# Substitutions in a nanobody directed at a Tyr recombinase domain-containing protein

The target is a bacterial Tyr recombinase domain-containing protein.

Target sequence: MKIAVPLKRRISMGASTKTRILSDQELKLFFESFNLEKKTDWYYYHVFRIQYLTALRISDMMRLTTDQVKTKHFYIIEKKTGKKREVYLCDEAFTLSNNLCKHAEKASFKHILTKKDDSSYRRSIKLYCKKAKINPDRVSTHSFRKTIANKVSILKGTKAASKLLNHSKLSTTELYLDGSQQSIESAIDLVSGGL

Starting nanobody, numbered sequentially rather than by an antibody scheme: QVQLVESGGGLVQAGGSLTLSCVASGRTDSIYAMGWFRQAPGKEREFVAAINWFNGRTNYADSVKGRFTISRDDAKNTVYLQMNSLKPEETAVYYCAADSRRPRLDSAEYYTYWGQGTQVTVSS

The predicted pose of the binder on its target:
């Protein structure tokens, strides 16, 4: 390496900033901030709610096809890791995905998410945090993935949370969690009836 | 927008049963929750039951718990209210309502769309 970009510029990119989880109260306020009569609110409610219920990364959600979501169980290849992942859609997530499917098909899209850039989702999550009077610092689309994993870990244990997150090592999952226990399928069903 | 049409009201003896239906049409993909309210003559409209459209979670007024059941048929965009062990004081106009703004299920102020109402009369 001959000449390095100043270390401050490279290191200060958000790679060192930890995404935070949302409390139960923050989740309630966040999802109550949407007006489904507004097209933008309708779209992002469906996206963020599905993400919360599935723990999928937004990059993998952007690759979900209208054909894939016609069933409640299917497999994907994760963009970030190249790993095969099972996706389970509880009844709520399946209904929301079908709504996005119809919306996308009207516009001749083959994917359920019609917005294809990460920045749209990052801006919108902060906007809805502001509407809900939630501190937006360190909140990203990964916040939903971490939040549901933490709830699953509390109810069903770290192994269940690891399966939800599709981690090959439990130590990777432990970095995501507050340290608790129980299985994933029952917890998803429990949380789909909550909020 | 969303249109709501109730049916199934009528006259029933105390202790009897009725099932109310409400069919939603229009932009039904924007409905967060549907519910039933009732209004007796000279009284304020009161909450009866509601169901979250996406996850099926229900909420009931204390006065009807155990006797009334709210359910939905997604394919028909229809909500049902099964009313058992009816009491004379439950005589009222029953209104179907739909909410697109908030998941607060038990408050009329959060419901945007309303049906015309269906009369339920419980004779002693």
């Amino acid at each position: 390496m001959k000449i390095a970009v100043p270390l401050k510029r490279r290191i200060s990119m958000g790679a060192s900033t930890k995404t935070r989880i949302l409390s139960d109260q923050e989740l309630k306020l966040f999802f109550e901030s949407f007006n489904l009569e507004k097209k933008t609110d309708w779209y992002y409610y469906h996206v963020f709610r599905i993400q919360y219920l599935t723990a999928l990364r937004i990059s993998d959600m952007m690759r979900l096809t209208t054909d894939q979501v016609k069933t409640k169980h299917f497999y994907i290849i994760e963009k970030k890791t190249g790993k095969k992942r099972e996706v389970y859609l509880c009844d709520e997530a399946f209904t929301l995905s079908n709504n996005l499917c119809k919306h996308a098909e009207k516009a001749s899209f083959k994917h359920i998410l019609t917005k294809k850039d990460d920045s749209s989702y990052r801006r919108s999550i902060k906007l809805y945090c502001k509407k809900a009077k939630i501190n937006p610092d360190r909140v990203s689309t990964h916040s939903f993935r971490k939040t549901i994993a933490n709830k699953v870990s509390i109810l069903k244990g770290t192994k269940a949370a690891s399966k939800l997150l599709n981690h090959s090592k439990l130590s990777t999952t432990e970095l995501y969690l507050d340290g608790s226990q129980q299985s994933i399928e029952s917890a998803i069903d429990l949380v789909s009836g909550g909020l | 927008q969303v249109q709501l049409v109730e049916s199934g009201g009528g006259l029933v003896q105390a202790g009897g049963s009725l099932t109310l239906s409400c069919v939603a049409s229009g932009r039904t993909d924007s409905i967060y929750a549907m519910g039933w309210f009732r209004q007796a003559p000279g009284k304020e409209r009161e909450f009866v039951a509601a169901i979250n459209w996406f996850n099926g979670r229900t909420n009931y007024a204390d006065s009807v718990k155990g006797r009334f059941t709210i359910s939905r048929d997604d394919a028909k965009n229809t909500v049902y209210l099964q009313m058992n062990s009816l009491k004379p004081e439950e005589t009222a106009v029953y209104y179907c309502a739909a909410d697109s703004r908030r998941p607060r299920l038990d408050s009329a102020e959060y419901y945007t769309y309303w049906g015309q109402g269906t009369q339920v009369t419980v004779s002693s």

All structures and binding effects described here are predicted by computation, and none has been measured in a laboratory.

## 1. S30→I

The first candidate substitutes isoleucine for S30, a CDR1 residue that rests against target L36. The binder bearing S30→I is predicted to outperform the starting design, and it becomes the parent sequence on which the next candidate is built. I30 touches the same leucine, and its larger, nonpolar side chain probably covers it better.

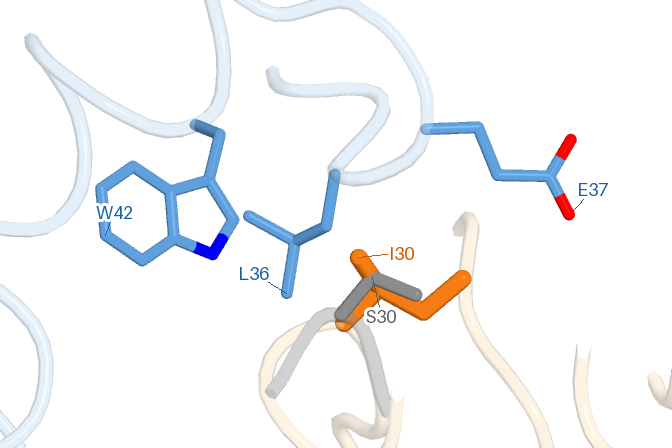
S30→I near target L36, E37 and W42, with the old side chain in gray, the new one in orange and target residues in blue. The close-ups each come from a single predicted structure, whose polar contacts are dashed; the text follows the consensus of the predictions, so the two can differ.

## 2. Y32→F

Binder Y32, in CDR1, lies against target L36 and Y45 and hydrogen-bonds to the backbone of target F34. Y32→F is expected to make the binder less potent than the parent sequence and is dropped. The ring keeps its neighbors, but the hydrogen bond disappears with the hydroxyl, and binder S100 no longer rests on target E37. This suggests that position 32 benefits from a hydrogen-bond donor.

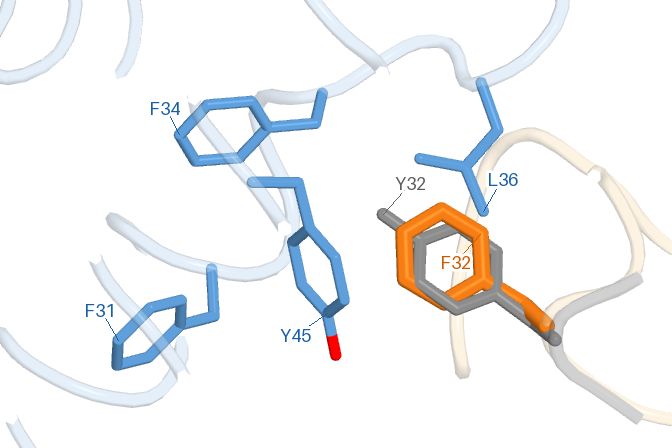
Y32→F near target F31, F34, L36 and Y45.

## 3. R102→Y/T112→S

Both positions lie in CDR3, where R102 grazes target E32 and T112 grazes target E37. In the model, the pair disfavors complex formation, so the parent sequence stays. Y102 remains marginal, and S112 makes no lasting contact. Binder S100 gains contacts with target N35 and L36 but loses its hydrogen bond to E37, while binder Y32 loses its bond to target F34. These indirect losses may outweigh the gains.

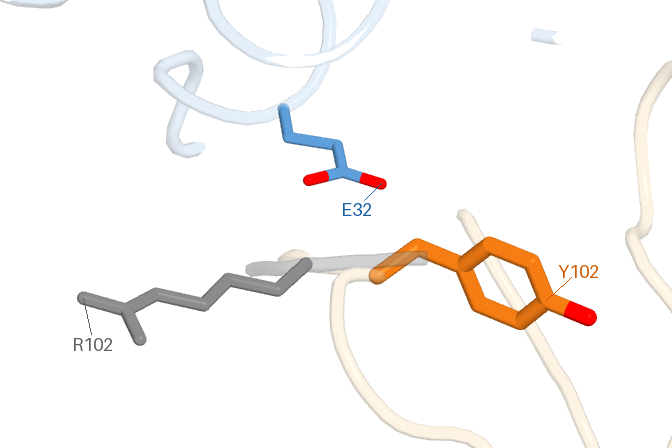
R102→Y beside target E32.

## 4. R102→Y

Here R102, on the fringe of target E32, is substituted alone. The R102→Y variant is a weaker predicted binder than the parent sequence and is set aside. Although the tyrosine now lies against E32, binder Y32 and S100 show the same gains and losses as in candidate 3. A closer contact at one position apparently comes at the cost of hydrogen bonds nearby.

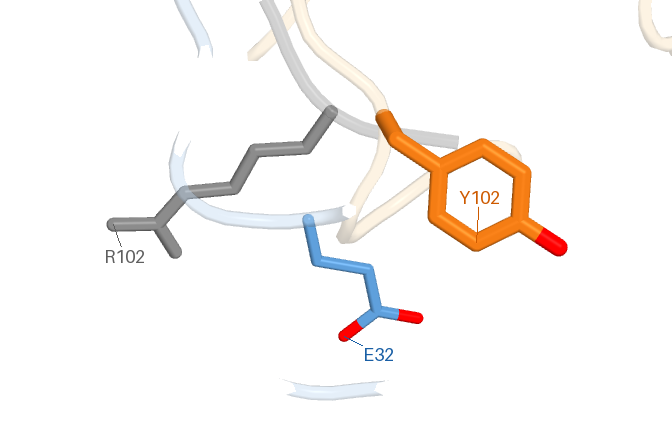
R102→Y with target E32.

## 5. F54→Y

F54, in CDR2, sits among target L36, Y45, E92, T95 and L96. The binder bearing F54→Y is computed to underperform the parent sequence, so phenylalanine stays. Y54 keeps the last three neighbors but loses L36 and Y45, while binder D29 picks up target N99. The added hydroxyl may be hard to accommodate on this largely nonpolar patch, displacing the ring.

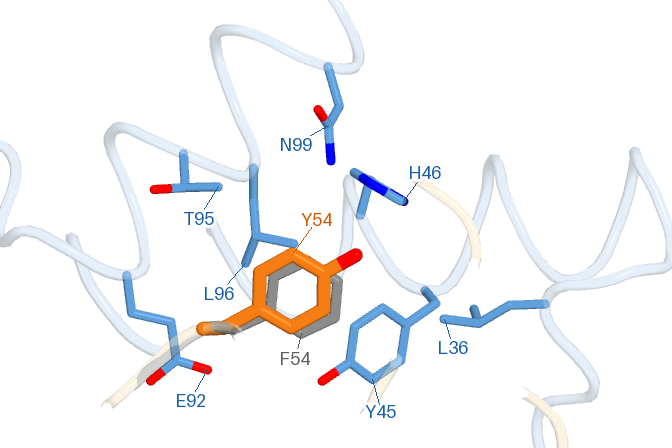
F54→Y among target L36, Y45, E92, T95 and L96.

## 6. T112→S

This substitution removes a methyl group from binder T112, which only brushes target E37. It is predicted to leave the binder about as potent as the parent sequence and is not adopted. Serine touches E37 just as lightly, so the methyl group probably contributes little.

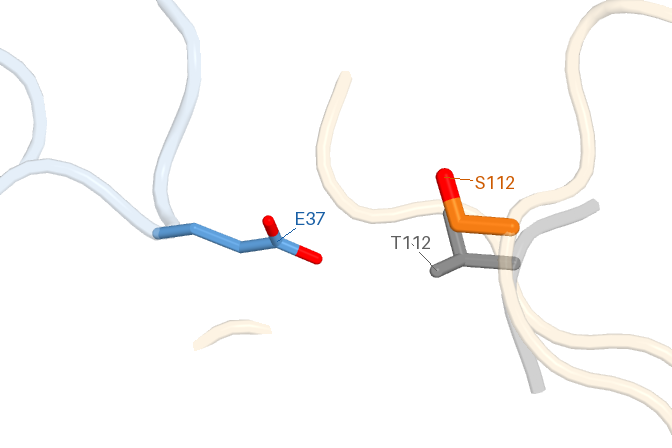
T112→S beside target E37.

## 7. I30→S/T112→S

Serine replaces both binder I30, which covers target L36, and binder T112, at the edge of target E37. The pair is modelled to disfavor complex formation relative to the parent sequence and is discarded. S30 still meets L36, but S112 has no stable partner. Binder F54 loses target T95, and binder S100 loses its hydrogen bond to E37. Since T112→S alone is about neutral, removing the isoleucine is the likely cause.

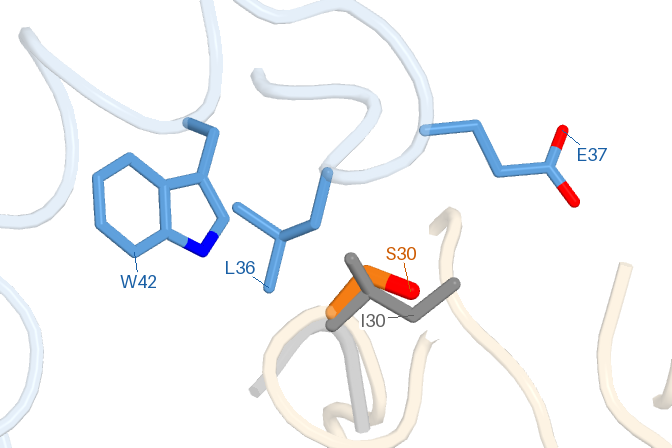
I30→S near target L36, E37 and W42.

## 8. Y32→R/R102→Y

Binder Y32 bonds to the target's F34 backbone and touches its L36 and Y45, while binder R102 skims target E32. The double variant is a stronger predicted binder and becomes the parent sequence.

R32 keeps the tyrosine's contacts and adds a hydrogen bond to the backbone of target F31. Y102 settles against E32, which binder P103 leaves, and binder S100 bonds to target N35. This candidate differs from candidate 4 only at position 32, which points to the arginine. Its long side chain and several donor groups plausibly let it reach backbone carbonyls that a single hydroxyl cannot span.

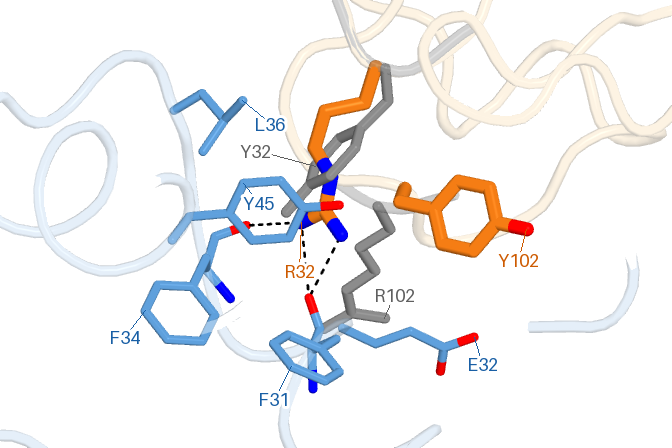
Y32→R/R102→Y near target F31, E32, F34, L36 and Y45.

## 9. F54→L/S100→Y

Binder F54 spans the target patch from L36 and Y45 to L96. S100, in CDR3, hydrogen-bonds to target N35, pairs backbone to backbone with L36 and touches E37. The binder bearing both substitutions is predicted to fall far below the parent sequence and is rejected.

L54 gains a backbone bond to target E92 but loses L36 and Y45. Y100 keeps the serine's neighbors without its hydrogen bonds, and binder R32 loses its bond to target F34. A bulky ring may crowd this target loop, although the two effects are not separated here.

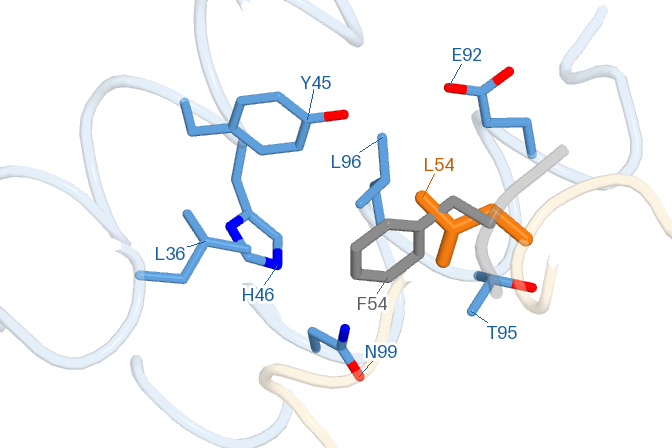
F54→L among target L36, Y45, E92, T95 and L96.

## 10. R32→K/F54→S

Binder R32 bonds to the target backbone at F31 and F34, and both it and binder F54 touch target L36 and Y45. R32→K/F54→S is expected to make the binder far less potent, so the parent sequence stands. The candidate cannot be placed reliably on the target, leaving its contacts unknown. Lysine's narrower hydrogen-bonding reach and the missing aromatic ring may weaken two anchors at once.

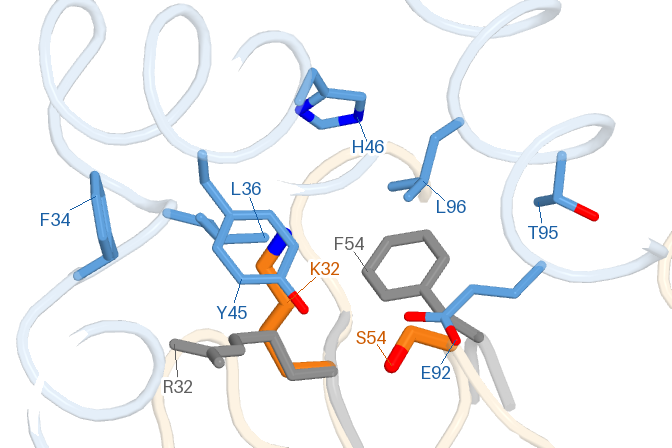
R32→K/F54→S laid onto the parent sequence's pose, near target F34, L36, Y45, E92 and L96.

## 11. D29→E/I30→S

In CDR1, D29 lies against target W42 and hydrogen-bonds to it through its own backbone, while I30 touches target L36 and E37. The pair is computed to strongly disfavor complex formation relative to the parent sequence and is not kept. Both new residues retain those contacts, and binder R27 gains a bond to the E37 backbone. However, binder F54, S100 and Y102 lose contacts with target T95, N35 and E32, respectively, which suggests a poorer fit across all three loops.

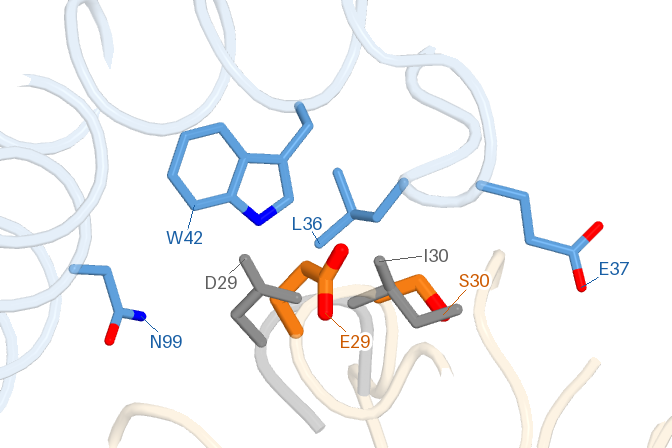
D29→E/I30→S near target L36, E37, W42 and N99.

## 12. R32→Y/Y102→F

Binder R32 holds the target backbone at F31 and F34, and binder Y102 leans on target E32. The R32→Y/Y102→F variant is a weaker predicted binder than the parent sequence, which is retained. F102 still meets E32, and Y32 touches target L36 and Y45 but makes neither backbone bond. Those missing bonds are the likeliest explanation.

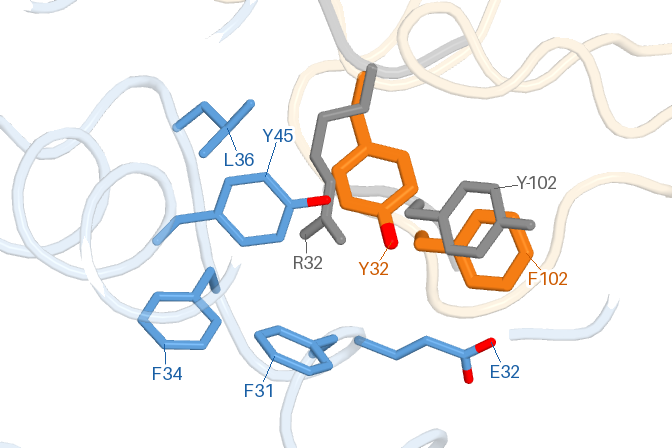
R32→Y/Y102→F near target F31, E32, F34, L36 and Y45.

## 13. D29→P/N55→H

Binder D29 makes its backbone bond to target W42. N55, in CDR2, touches target E92 and S192 and bonds to the latter's backbone. The binder bearing D29→P/N55→H is predicted to underperform the parent sequence by a wide margin and is dropped. No dependable bound structure emerges, so contacts cannot explain the result. Proline could distort CDR1, or the larger histidine could fit poorly.

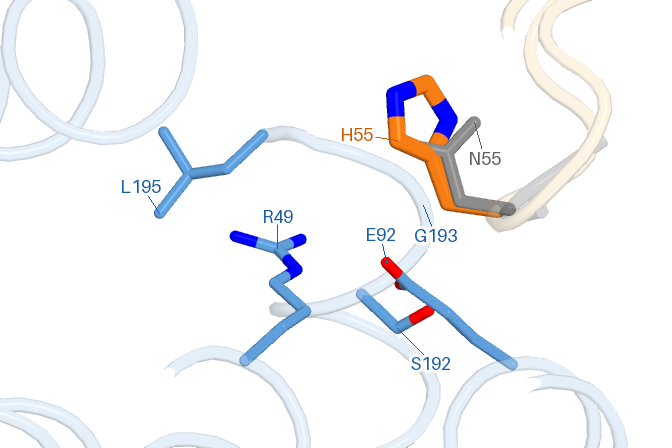
N55→H laid onto the parent sequence's pose, near target R49, E92, S192, G193 and L195.

## 14. F54→L/Y102→L

Leucine replaces two binder aromatics: F54, on the patch around target Y45 and L96, and Y102, against target E32. Predicted potency is about equal to that of the parent sequence, which stays. L54 keeps target Y45, E92 and L96, L102 only grazes E32, and binder S100 now rests on target L36. Leucine thus seems tolerable at 54 in this setting, which casts suspicion on S100→Y in candidate 9.

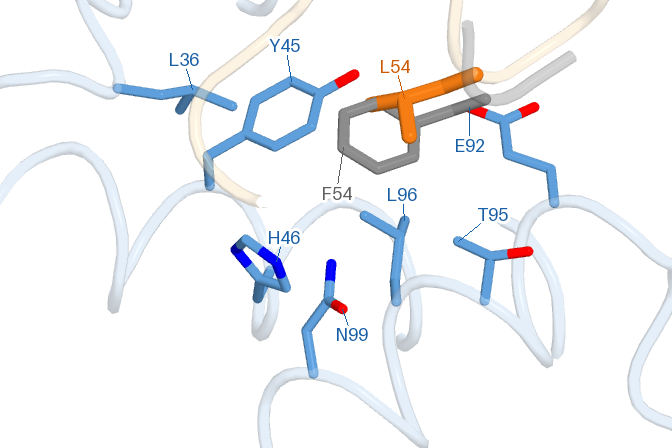
F54→L near target L36, Y45, E92, T95 and L96.

## 15. I30→A/R32→Y

Binder I30 covers target L36 and E37, and binder R32 bonds to target F31 and F34. In the model, I30→A/R32→Y greatly disfavors complex formation relative to the parent sequence and is discarded. A30 reaches only L36, Y32 bonds to F34 but not F31, and binder S100 loses its bond to target N35. Reduced nonpolar cover and lost hydrogen bonds probably compound each other.

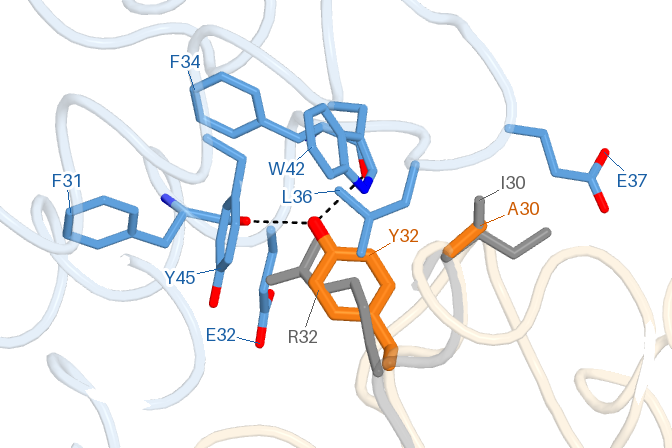
I30→A/R32→Y near target F31, F34, L36, E37 and Y45.

## 16. I30→S

Binder I30, against target L36 and E37, now reverts to serine alone. This variant is a weaker predicted binder than the parent sequence, so isoleucine stays. S30 loses E37 and binder S100 loses its bond to target N35, although binder R27 bonds to the E37 backbone. Nonpolar bulk again appears useful. The decline is smaller than in candidate 11, implying that D29→E adds a cost there.

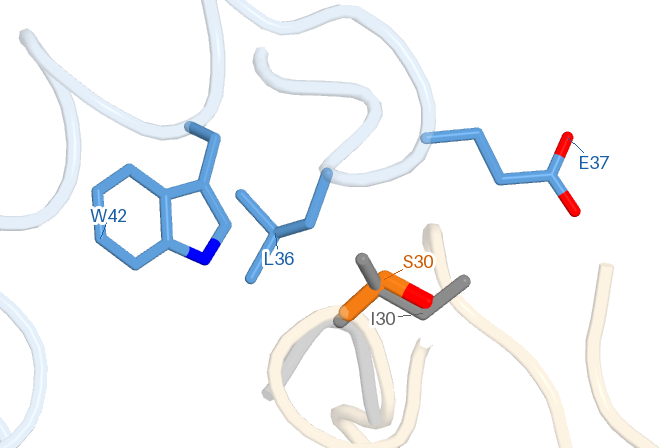
I30→S beside target L36, E37 and W42.

## 17. F54→V/R57→F

In CDR2, F54 contacts target L36, Y45, E92, T95 and L96, while R57 just reaches target G193. The binder bearing F54→V/R57→F is computed to perform far worse than the parent sequence and is rejected. V54 keeps Y45 and E92 and meets target R49, but loses L36, T95 and L96. F57 finds no lasting partner. Valine may be too short for the patch, though the loss of R57 could also matter.

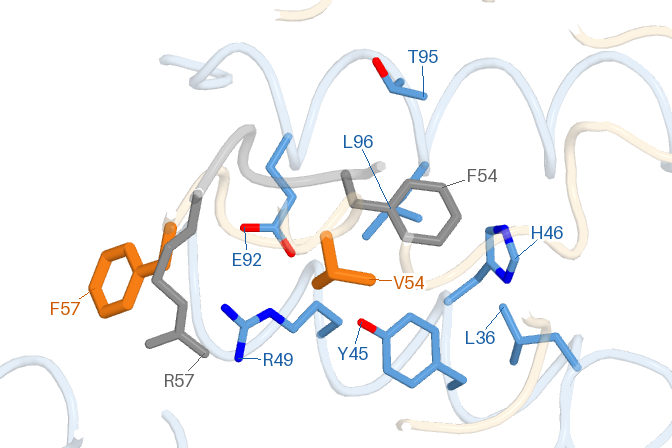
F54→V/R57→F with target L36, Y45, R49, E92, T95 and L96.

## 18. P103→V/S107→R

Neither P103 nor S107, both in CDR3, touches the target consistently. P103→V/S107→R is predicted to make the binder more potent than the parent sequence, and both substitutions are carried forward. The new residues also lack stable target contacts. Binder S100 settles onto target L36, while binder Y102 loses its hold on target E32. These contacts do not clearly explain the gain, which might reflect a change in loop shape or charge.

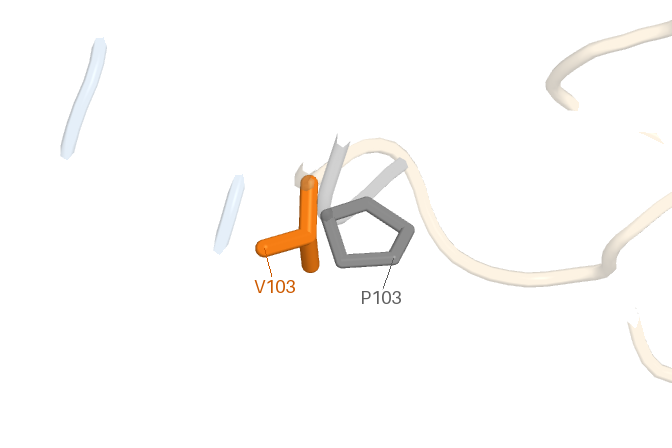
P103→V, with no target residue close enough to be drawn.

## The resulting design

Candidate 18 is the best design overall. It carries S30→I/Y32→R/R102→Y/P103→V/S107→R and is predicted to bind far better than the starting nanobody.

Final sequence: QVQLVESGGGLVQAGGSLTLSCVASGRTDIIRAMGWFRQAPGKEREFVAAINWFNGRTNYADSVKGRFTISRDDAKNTVYLQMNSLKPEETAVYYCAADSRYVRLDRAEYYTYWGQGTQVTVSS

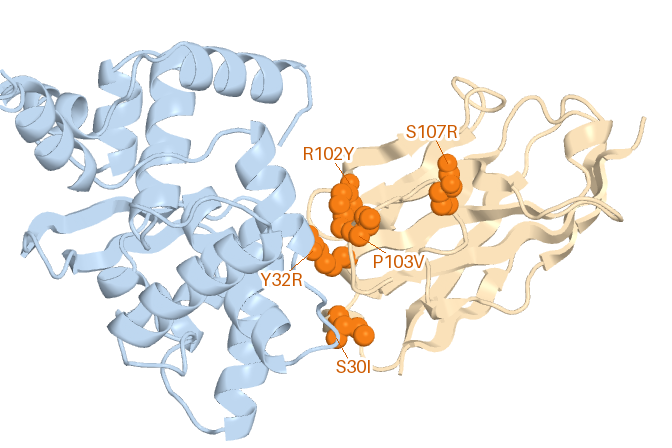
The whole final complex, with the target in pale blue, the binder in pale orange and side chains that differ from the start as orange spheres.

## What this target wants from a binder

The predictions favor a binder that grips the target loop from F34 to E37 and covers the neighboring helical surface at W42, Y45, E92, T95 and L96. In CDR1, they favor nonpolar bulk at position 30, where isoleucine covers target L36, and arginine at 32, which bonds to the target backbone at F31 and F34. They also support keeping D29 against target W42.

In CDR2, position 54 does best with a sizeable hydrophobic side chain. Phenylalanine spans the patch, and leucine is tolerated in one pairing. In CDR3, the small, polar S100 supplies hydrogen bonds to target N35 and L36, while R101 and Y113 hold target N35 and E37. V103 and R107 are favored as a pair, for unclear reasons. Y102 is carried along without evidence that it helps on its own.

The predictions argue against serine at 30, loss of hydrogen-bond donors at 32 and a hydroxyl on the ring at 54. Small residues at 54, a bulky ring at 100 and replacements for D29 also look unfavorable, although that evidence comes only from paired substitutions.